# Fitting a nanobody to an acidic patch on a Rho-binding antiterminator

Acidic side chains are costly to cover, because a binder must replace the hydrogen bonds they made with water. This site, on a Rho-binding antiterminator from Leptolyngbyaceae, mixes such residues with nonpolar ones across a helix, neighbouring strands and a loop.

Target sequence: MSDYTPVSCGLQDKLEAIATLHRTAKITYQSDTDGTATTESKVVDIYASNGADYCKLGNGTIIRLDKLETIHAGGEQIL

Starting nanobody: EVQLQASGGGFVQPGGSLRLSCAASGATSSLYTAGWFRQAPGKEREFVSAISRSGGHYHYYADSVKGRFTISRDNSKNTVYLQMNSLRAEDTATYYCAWSSRFRLSPDAAYWGQGTQVTVSS

Computed backbone of the complex, before any changes:
Amino acid sequence: MSDYTPVSCGLQDKLEAIATLHRTAKITYQSDTDGTATTESKVVDIYASNGADYCKLGNGTIIRLDKLETIHAGGEQIL
Amino acid sequence: EVQLQASGGGFVQPGGSLRLSCAASGATSSLYTAGWFRQAPGKEREFVSAISRSGGHYHYYADSVKGRFTISRDNSKNTVYLQMNSLRAEDTATYYCAWSSRFRLSPDAAYWGQGTQVTVSS
């Protein structure tokens, strides 16, 4: 918990846009169990919990925002 | 755990302005989106406006208030504001602030304030 540093408002804004527009994104992130992981899904929610921020994907994956590495949507690199 | 204090209501003539504030205290690190609802006597509570933590894309208004109301927030004070301009008699209502841990603000998943009365009358 104490190792979380909030991500930029710019990244939060981009995730909110993906969720609002119902876009599918290809996301690479640091997994707790598998090292770098890649998934392709919609972002269905963004939320704060216990001092950290998370995104929830349509496939059920939950990623703490500081673990995101790359995000692509529509062929465009978002992160 | 989260306490909400709304203020800024009052009496105003048509065409006038008021600014509402709603401060959250307590376990505020779990808050993301803030907004306002209103309820006139004998009517159901209706959505007015919402703003996400980032304040960028999720910055939304009900059609009846677009162009007249502006929502904003100060994250350092955990406070959301509603600037209400060009007020009309139909804006008369109790205004409720709401805060949620989630990006999407829904009545079911929100902390609610006590409400503040806004009365627009000539």
């Amino acid at each position: 918990m104490s190792d979380y540093t909030p991500v930029s408002c710019g990244l939060q804004d981009k995730l909110e846009a993906i969720a609002t527009l119902h876009r599918t994104a290809k996301i690479t992130y640091q997994s707790d169990t598998d090292g770098t992981a890649t998934t392709e899904s919609k972002v269905v929610d963004i939320y704060a919990s216990n001092g950290a921020d998370y995104c929830k994907l349509g496939n059920g994956t939950i990623i703490r925002l500081d673990k995101l590495e790359t995000i692509h949507a529509g062929g465009e690199q978002i992160l | 755990e989260v306490q909400l204090q709304a203020s800024g209501g009052g009496f105003v003539q048509p065409g006038g302005s008021l600014r509402l504030s709603c401060a959250a205290s307590g376990a505020t690190s779990s808050l993301y989106t803030a907004g306002w609802f209103r309820q006139a006597p004998g009517k159901e509570r209706e959505f007015v406006s919402a703003i996400s933590r980032s304040g960028g894309h999720y910055h939304y208004y009900a059609d009846s208030v677009k162009g007249r109301f502006t929502i904003s927030r100060d994250n350092s004070k955990n406070t959301v504001y509603l600037q209400m301009n060009s007020l009309r008699a139909e804006d008369t209502a109790t205004y409720y602030c709401a805060w949620s841990s989630r990006f999407r603000l829904s009545p079911d998943a929100a902390y609610w304030g006590q409400g503040t009365q806004v009365t627009v009358s000539s």

Numbering runs sequentially along each chain rather than following an antibody scheme. All structures and binding changes here were predicted by computer, not measured in the lab. Each candidate was compared with the incumbent, the best design up to that point.

## Gly56→Ser

Gly56→Ser in CDR2 left predicted affinity about level. Glycine only grazed the target's Asp13, whereas serine hydrogen-bonded to it. The new bond brought no evident gain, and glycine stayed.

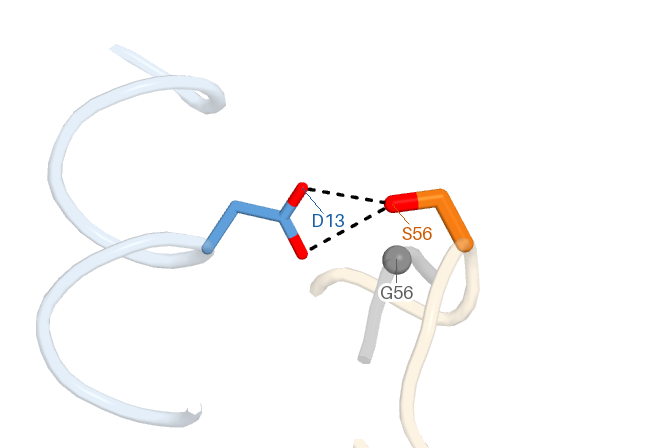
Gly56→Ser beside target Asp13, with the old side chain gray, the new one orange and target residues blue. The close-ups each come from a single predicted structure, whose polar contacts are dashed; the text follows the consensus of the predictions, so the two can differ.

## Phe103→Lys

Phe103→Lys in CDR3 ranked worse. Phenylalanine had rested against the target's Glu16 and Ile46, with backbone hydrogen bonds to Asp45 and Ile46. The lysine variant could not be placed reliably and was dropped. A flexible, charged chain probably replaced the flat ring poorly, despite the acids nearby.

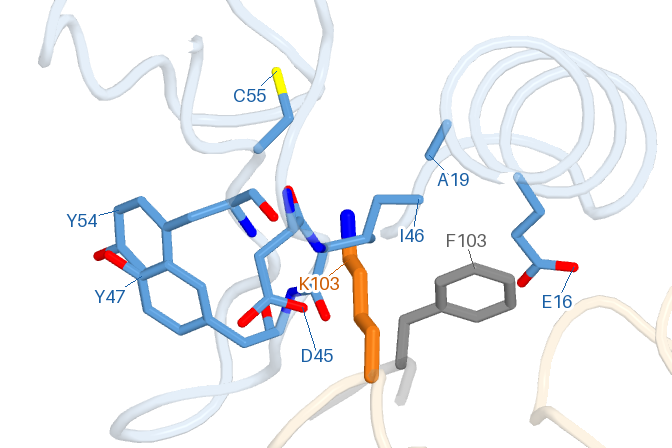
Phe103→Lys laid onto the earlier pose, near target Glu16, Asp45, Ile46 and Tyr47.

## Arg53→Lys

With Arg53→Lys in CDR2, the modelled interaction got stronger, and this candidate became the incumbent. Lysine kept arginine's salt bridge to the target's Asp53 and also packed against that residue. Elsewhere, binder Ser29 gained a backbone hydrogen bond with target Gly51, and binder Tyr32 gained packing on target Ala48 and Asp53. The slimmer cation may have let CDR1 settle closer.

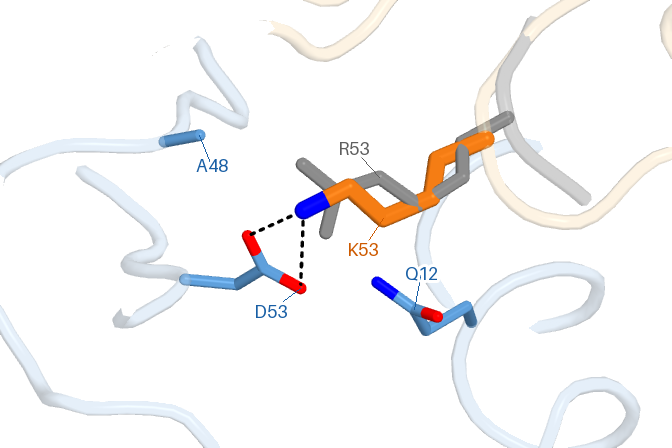
Arg53→Lys with target Gln12, Ala48 and Asp53.

## Tyr32→Ile

Tyr32→Ile in CDR1 was expected to hurt badly. Tyrosine had hydrogen-bonded to the target's Gln12 and Glu16 while packing against Glu16, Ile46, Tyr47, Ala48 and Asp53. Isoleucine gave no dependable pose, plausibly because it lacks both the reach and the polar tip. Tyrosine remained.

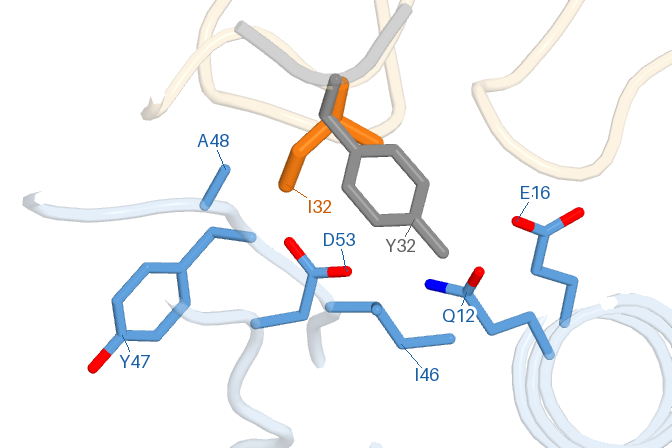
Tyr32→Ile laid onto the earlier pose, among target Gln12, Glu16, Ile46 and Tyr47.

## His57→Lys

His57→Lys in CDR2 made little difference to the ranking. Histidine packed against and hydrogen-bonded to the target's Asp13, but lysine merely brushed it. A positive charge beside an acid did not guarantee a salt bridge, and histidine stayed.

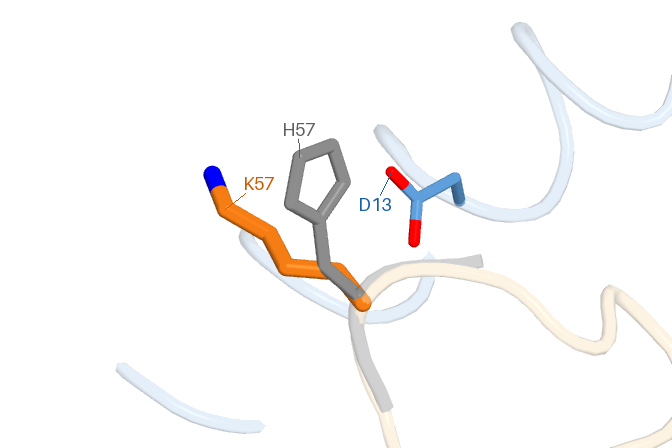
His57→Lys beside target Asp13.

## Ser29→Asp

Predicted affinity held steady with Ser29→Asp in CDR1, which was not adopted. Aspartate preserved the backbone hydrogen bond with the target's Gly51 and added packing on Asn50 and Gly51. A bond between backbones needs no particular side chain, which may explain why this small substitute was tolerated.

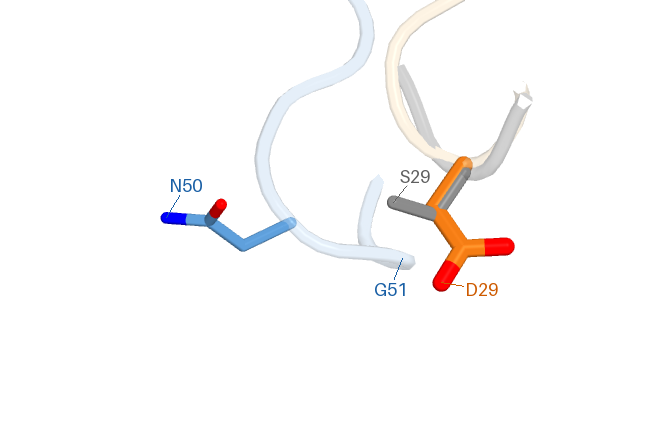
Ser29→Asp beside target Asn50 and Gly51.

## Phe103→Arg

Phe103→Arg was inferior by the score and was set aside. The nanobody took a different pose, giving up this residue's packing and backbone pairing with the target's Ile46. Arginine instead lay against Cys9, Gln12 and Glu16, hydrogen-bonded to Gln12 and the Cys9 backbone, and formed a salt bridge with Asp13. These helix contacts apparently did not compensate for leaving the strand.

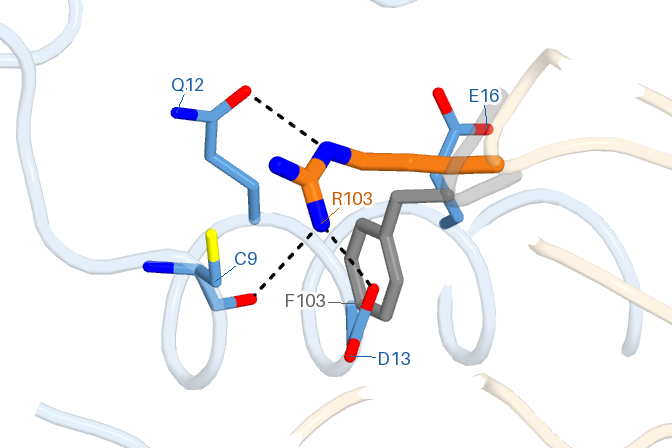
Phe103→Arg with the old binder laid onto the new pose, near target Cys9, Gln12, Asp13 and Glu16.

## Gly56→Asn

Predicted affinity fell sharply with Gly56→Asn, so glycine stayed. It had made only glancing contact with the target's Asp13, yet asparagine left the complex without a trustworthy arrangement. Since serine was tolerated, the larger side chain may have crowded the loop, though the contacts do not establish this.

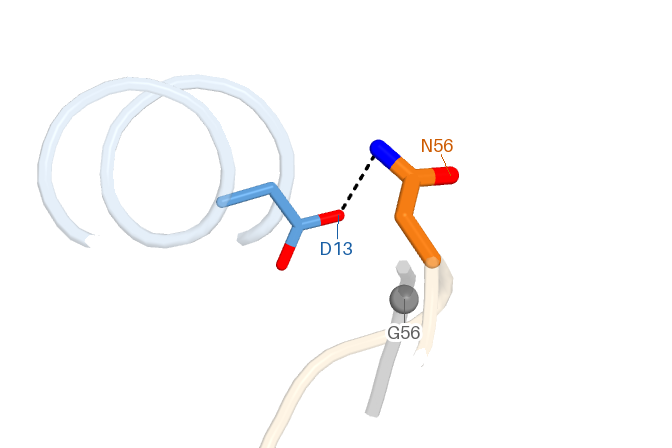
Gly56→Asn near target Asp13.

## Ser29→Phe

Ser29→Phe ranked far worse and was discarded. Serine had paired its backbone with the target's Gly51, while phenylalanine yielded no convincing placement. With both serine and aspartate accepted here, a bulky nonpolar ring may have kept the two loops from meeting.

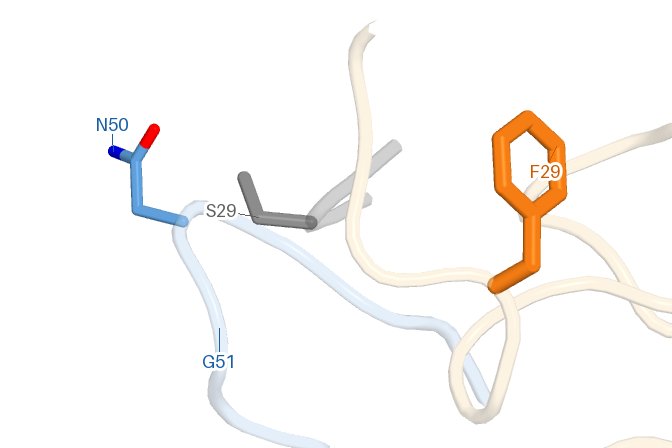
Ser29→Phe laid onto the earlier pose, beside target Asn50 and Gly51.

## Tyr58→His

Tyr58→His in CDR2 was roughly equal by the score, leaving the incumbent in place. Tyrosine lay along the target's Glu16, Ala17 and Thr20. Histidine covered Asp13, Glu16 and Ala17 and hydrogen-bonded to the side chain and backbone of Asp13, while binder Ser54 lost its own bond to that aspartate. The gains and losses seem to have cancelled.

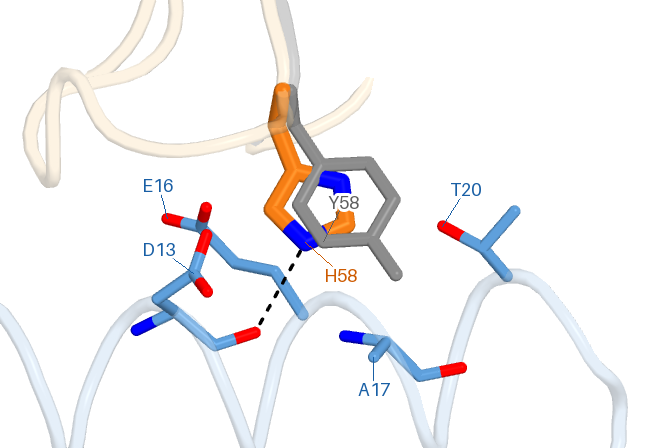
Tyr58→His with target Asp13, Glu16, Ala17 and Thr20.

## Ala109→Asp

Ala109→Asp in CDR3 was expected to help, and it was carried forward. Neither residue made lasting contact with the target, so the interface does not explain the gain. An effect on the loop's shape is possible, but speculative.

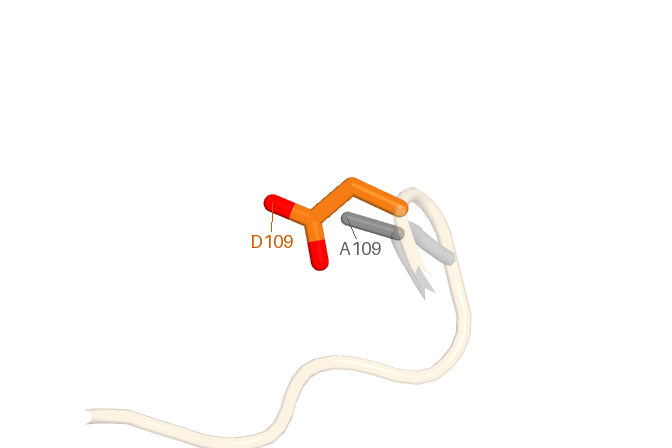
Ala109→Asp, with no target residue close enough to be drawn.

## Ser101→Tyr

The modelled interaction got weaker with Ser101→Tyr in CDR3, and serine was retained. Tyrosine kept the backbone hydrogen bond with the target's Ala48 and added packing on Tyr47. The contacts reveal no obvious penalty, but extra aromatic contact was not enough to improve the design.

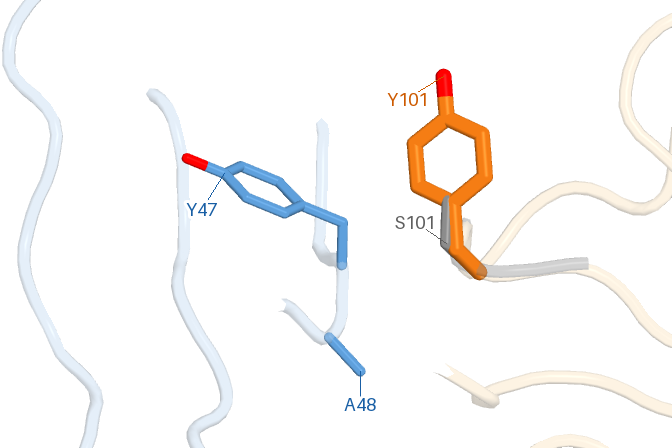
Ser101→Tyr with target Tyr47 and Ala48.

## Leu31→Gly

Leu31→Gly in CDR1 was far inferior by the score and was rejected. Leucine scarcely reached the target's Ala48, yet the glycine variant had no reliable pose. So slight a contact hardly accounts for the drop. Leucine may instead have braced the loop carrying binder Tyr32, which glycine would loosen.

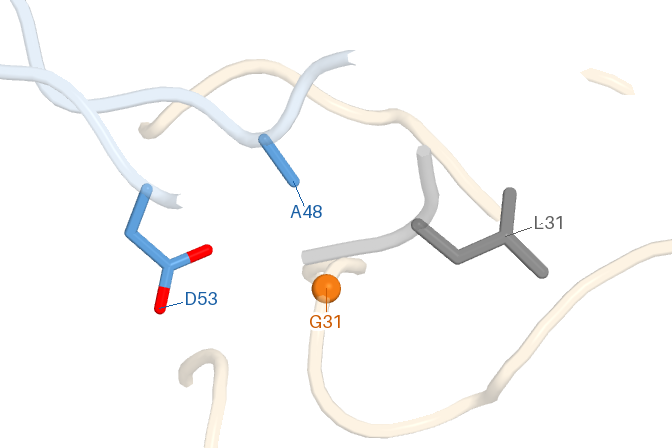
Leu31→Gly laid onto the earlier pose, near target Ala48 and Asp53.

## Lys53→Tyr

Lys53→Tyr sent predicted affinity steeply down, so lysine stayed. It had packed against and formed a salt bridge with the target's Asp53, whereas the tyrosine variant could not be positioned with confidence. Arginine had also made that bridge, suggesting that this position needs a positive charge and has little use for a neutral ring.

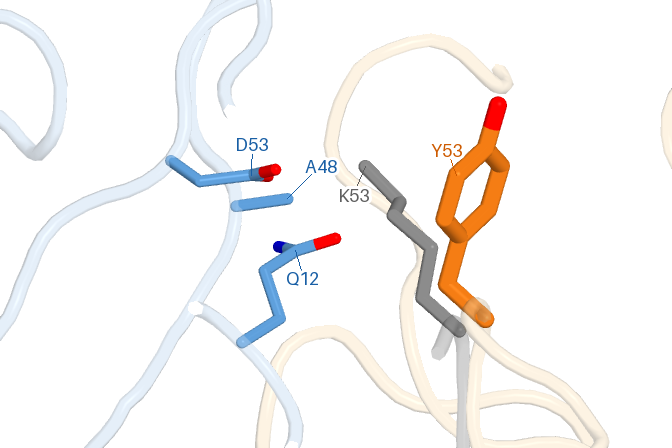
Lys53→Tyr laid onto the earlier pose, with target Gln12, Ala48 and Asp53.

## Phe103→Gly

Phe103→Gly made the modelled interaction much weaker and was not kept. Phenylalanine had packed on the target's Glu16 and Ile46 and paired with the Ile46 backbone. Glycine could in principle form that backbone bond, but no credible pose emerged. Together with the lysine and arginine results, this suggests that the ring itself seated CDR3 between helix and strand.

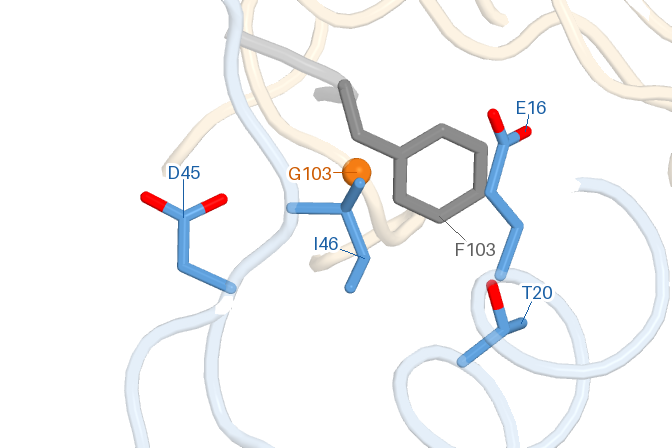
Phe103→Gly with target Glu16, Thr20, Asp45 and Ile46.

## Tyr58→Glu

Tyr58→Glu ranked far below the incumbent, which stood. In that design, tyrosine covered the target's Asp13, Glu16 and Ala17 and hydrogen-bonded to the Ala17 backbone. Glutamate left the pose uncertain. Histidine had been acceptable, so the likely problem was losing a ring while bringing negative charge to an acidic helix.

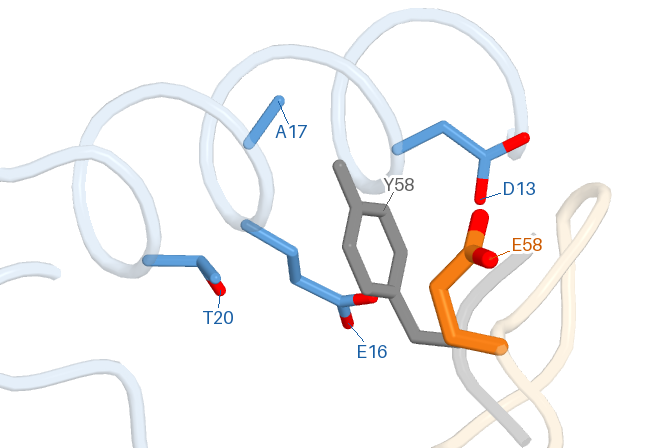
Tyr58→Glu laid onto the earlier pose, along target Asp13, Glu16, Ala17 and Thr20.

## Arg102→His

Predicted affinity rose with Arg102→His in CDR3, making this candidate the incumbent. Arginine's salt bridge with the target's Asp45 gave way to a hydrogen bond, plus packing on Asp45 and Tyr47. Binder Tyr60, in the framework, also gained a hydrogen bond to target Thr20. The compact ring may have fitted the strand more snugly while still satisfying the acid.

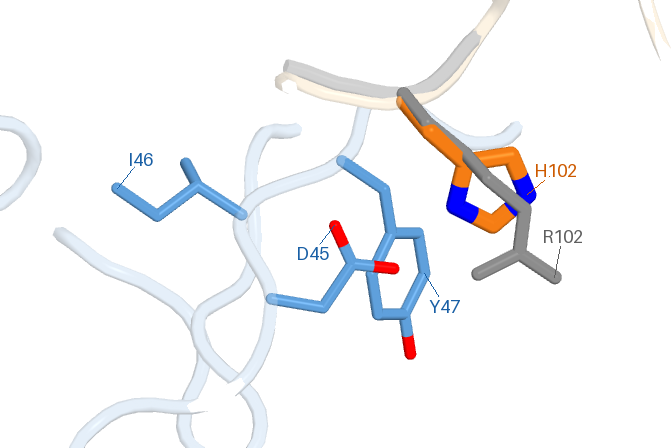
Arg102→His with target Asp45, Ile46 and Tyr47.

## Tyr32→Phe

Tyr32→Phe was expected to hurt greatly, and tyrosine was kept. The change removed only the hydroxyl from a residue that hydrogen-bonded to the target's Gln12 and Glu16 and packed widely around them, yet no reliable pose remained. As isoleucine also fared poorly, those polar bonds were probably essential to the modelled fit.

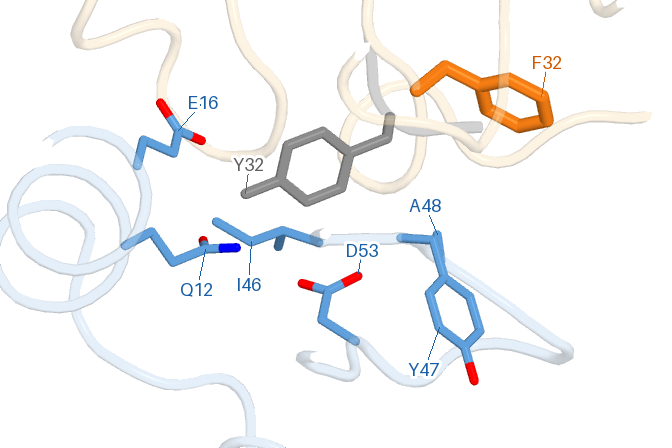
Tyr32→Phe laid onto the earlier pose, among target Gln12, Glu16, Ile46 and Tyr47.

## The resulting design

The best design carried Arg53→Lys/Arg102→His/Ala109→Asp. It ranked far better than the starting nanobody, although its predicted interface was only moderately confident.

Final sequence: EVQLQASGGGFVQPGGSLRLSCAASGATSSLYTAGWFRQAPGKEREFVSAISKSGGHYHYYADSVKGRFTISRDNSKNTVYLQMNSLRAEDTATYYCAWSSHFRLSPDDAYWGQGTQVTVSS

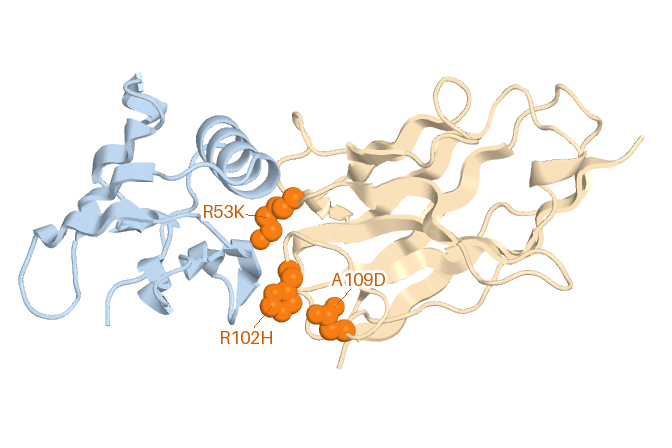
The final complex, with the target pale blue, the binder pale orange and side chains that differ from the start as orange spheres.

## What this target wants

The predictions favored two aromatic anchors on the binder: Tyr32, with its hydroxyl available to target Gln12 and Glu16, and Phe103, against target Glu16 and Ile46. Around them, binder Ser52 and Ser54 supplied further hydrogen bonds to Glu16, while the backbones of binder residues 29, 101 and 103 paired with target Gly51, Ala48 and Ile46, respectively.

Each acid called for its own treatment. Target Asp53 was best met by lysine at binder position 53, and target Asp45 by histidine at 102. Along the acidic helix, position 58 accepted tyrosine or histidine. Away from direct contact, the predictions preferred aspartate at 109, for reasons that remained unclear.

They also favored keeping binder positions 29, 56 and 101 small and retaining Leu31. They argued against removing the Tyr32 hydroxyl, swapping Phe103 for a cation or glycine, putting a neutral ring at 53, or placing an acid at 58.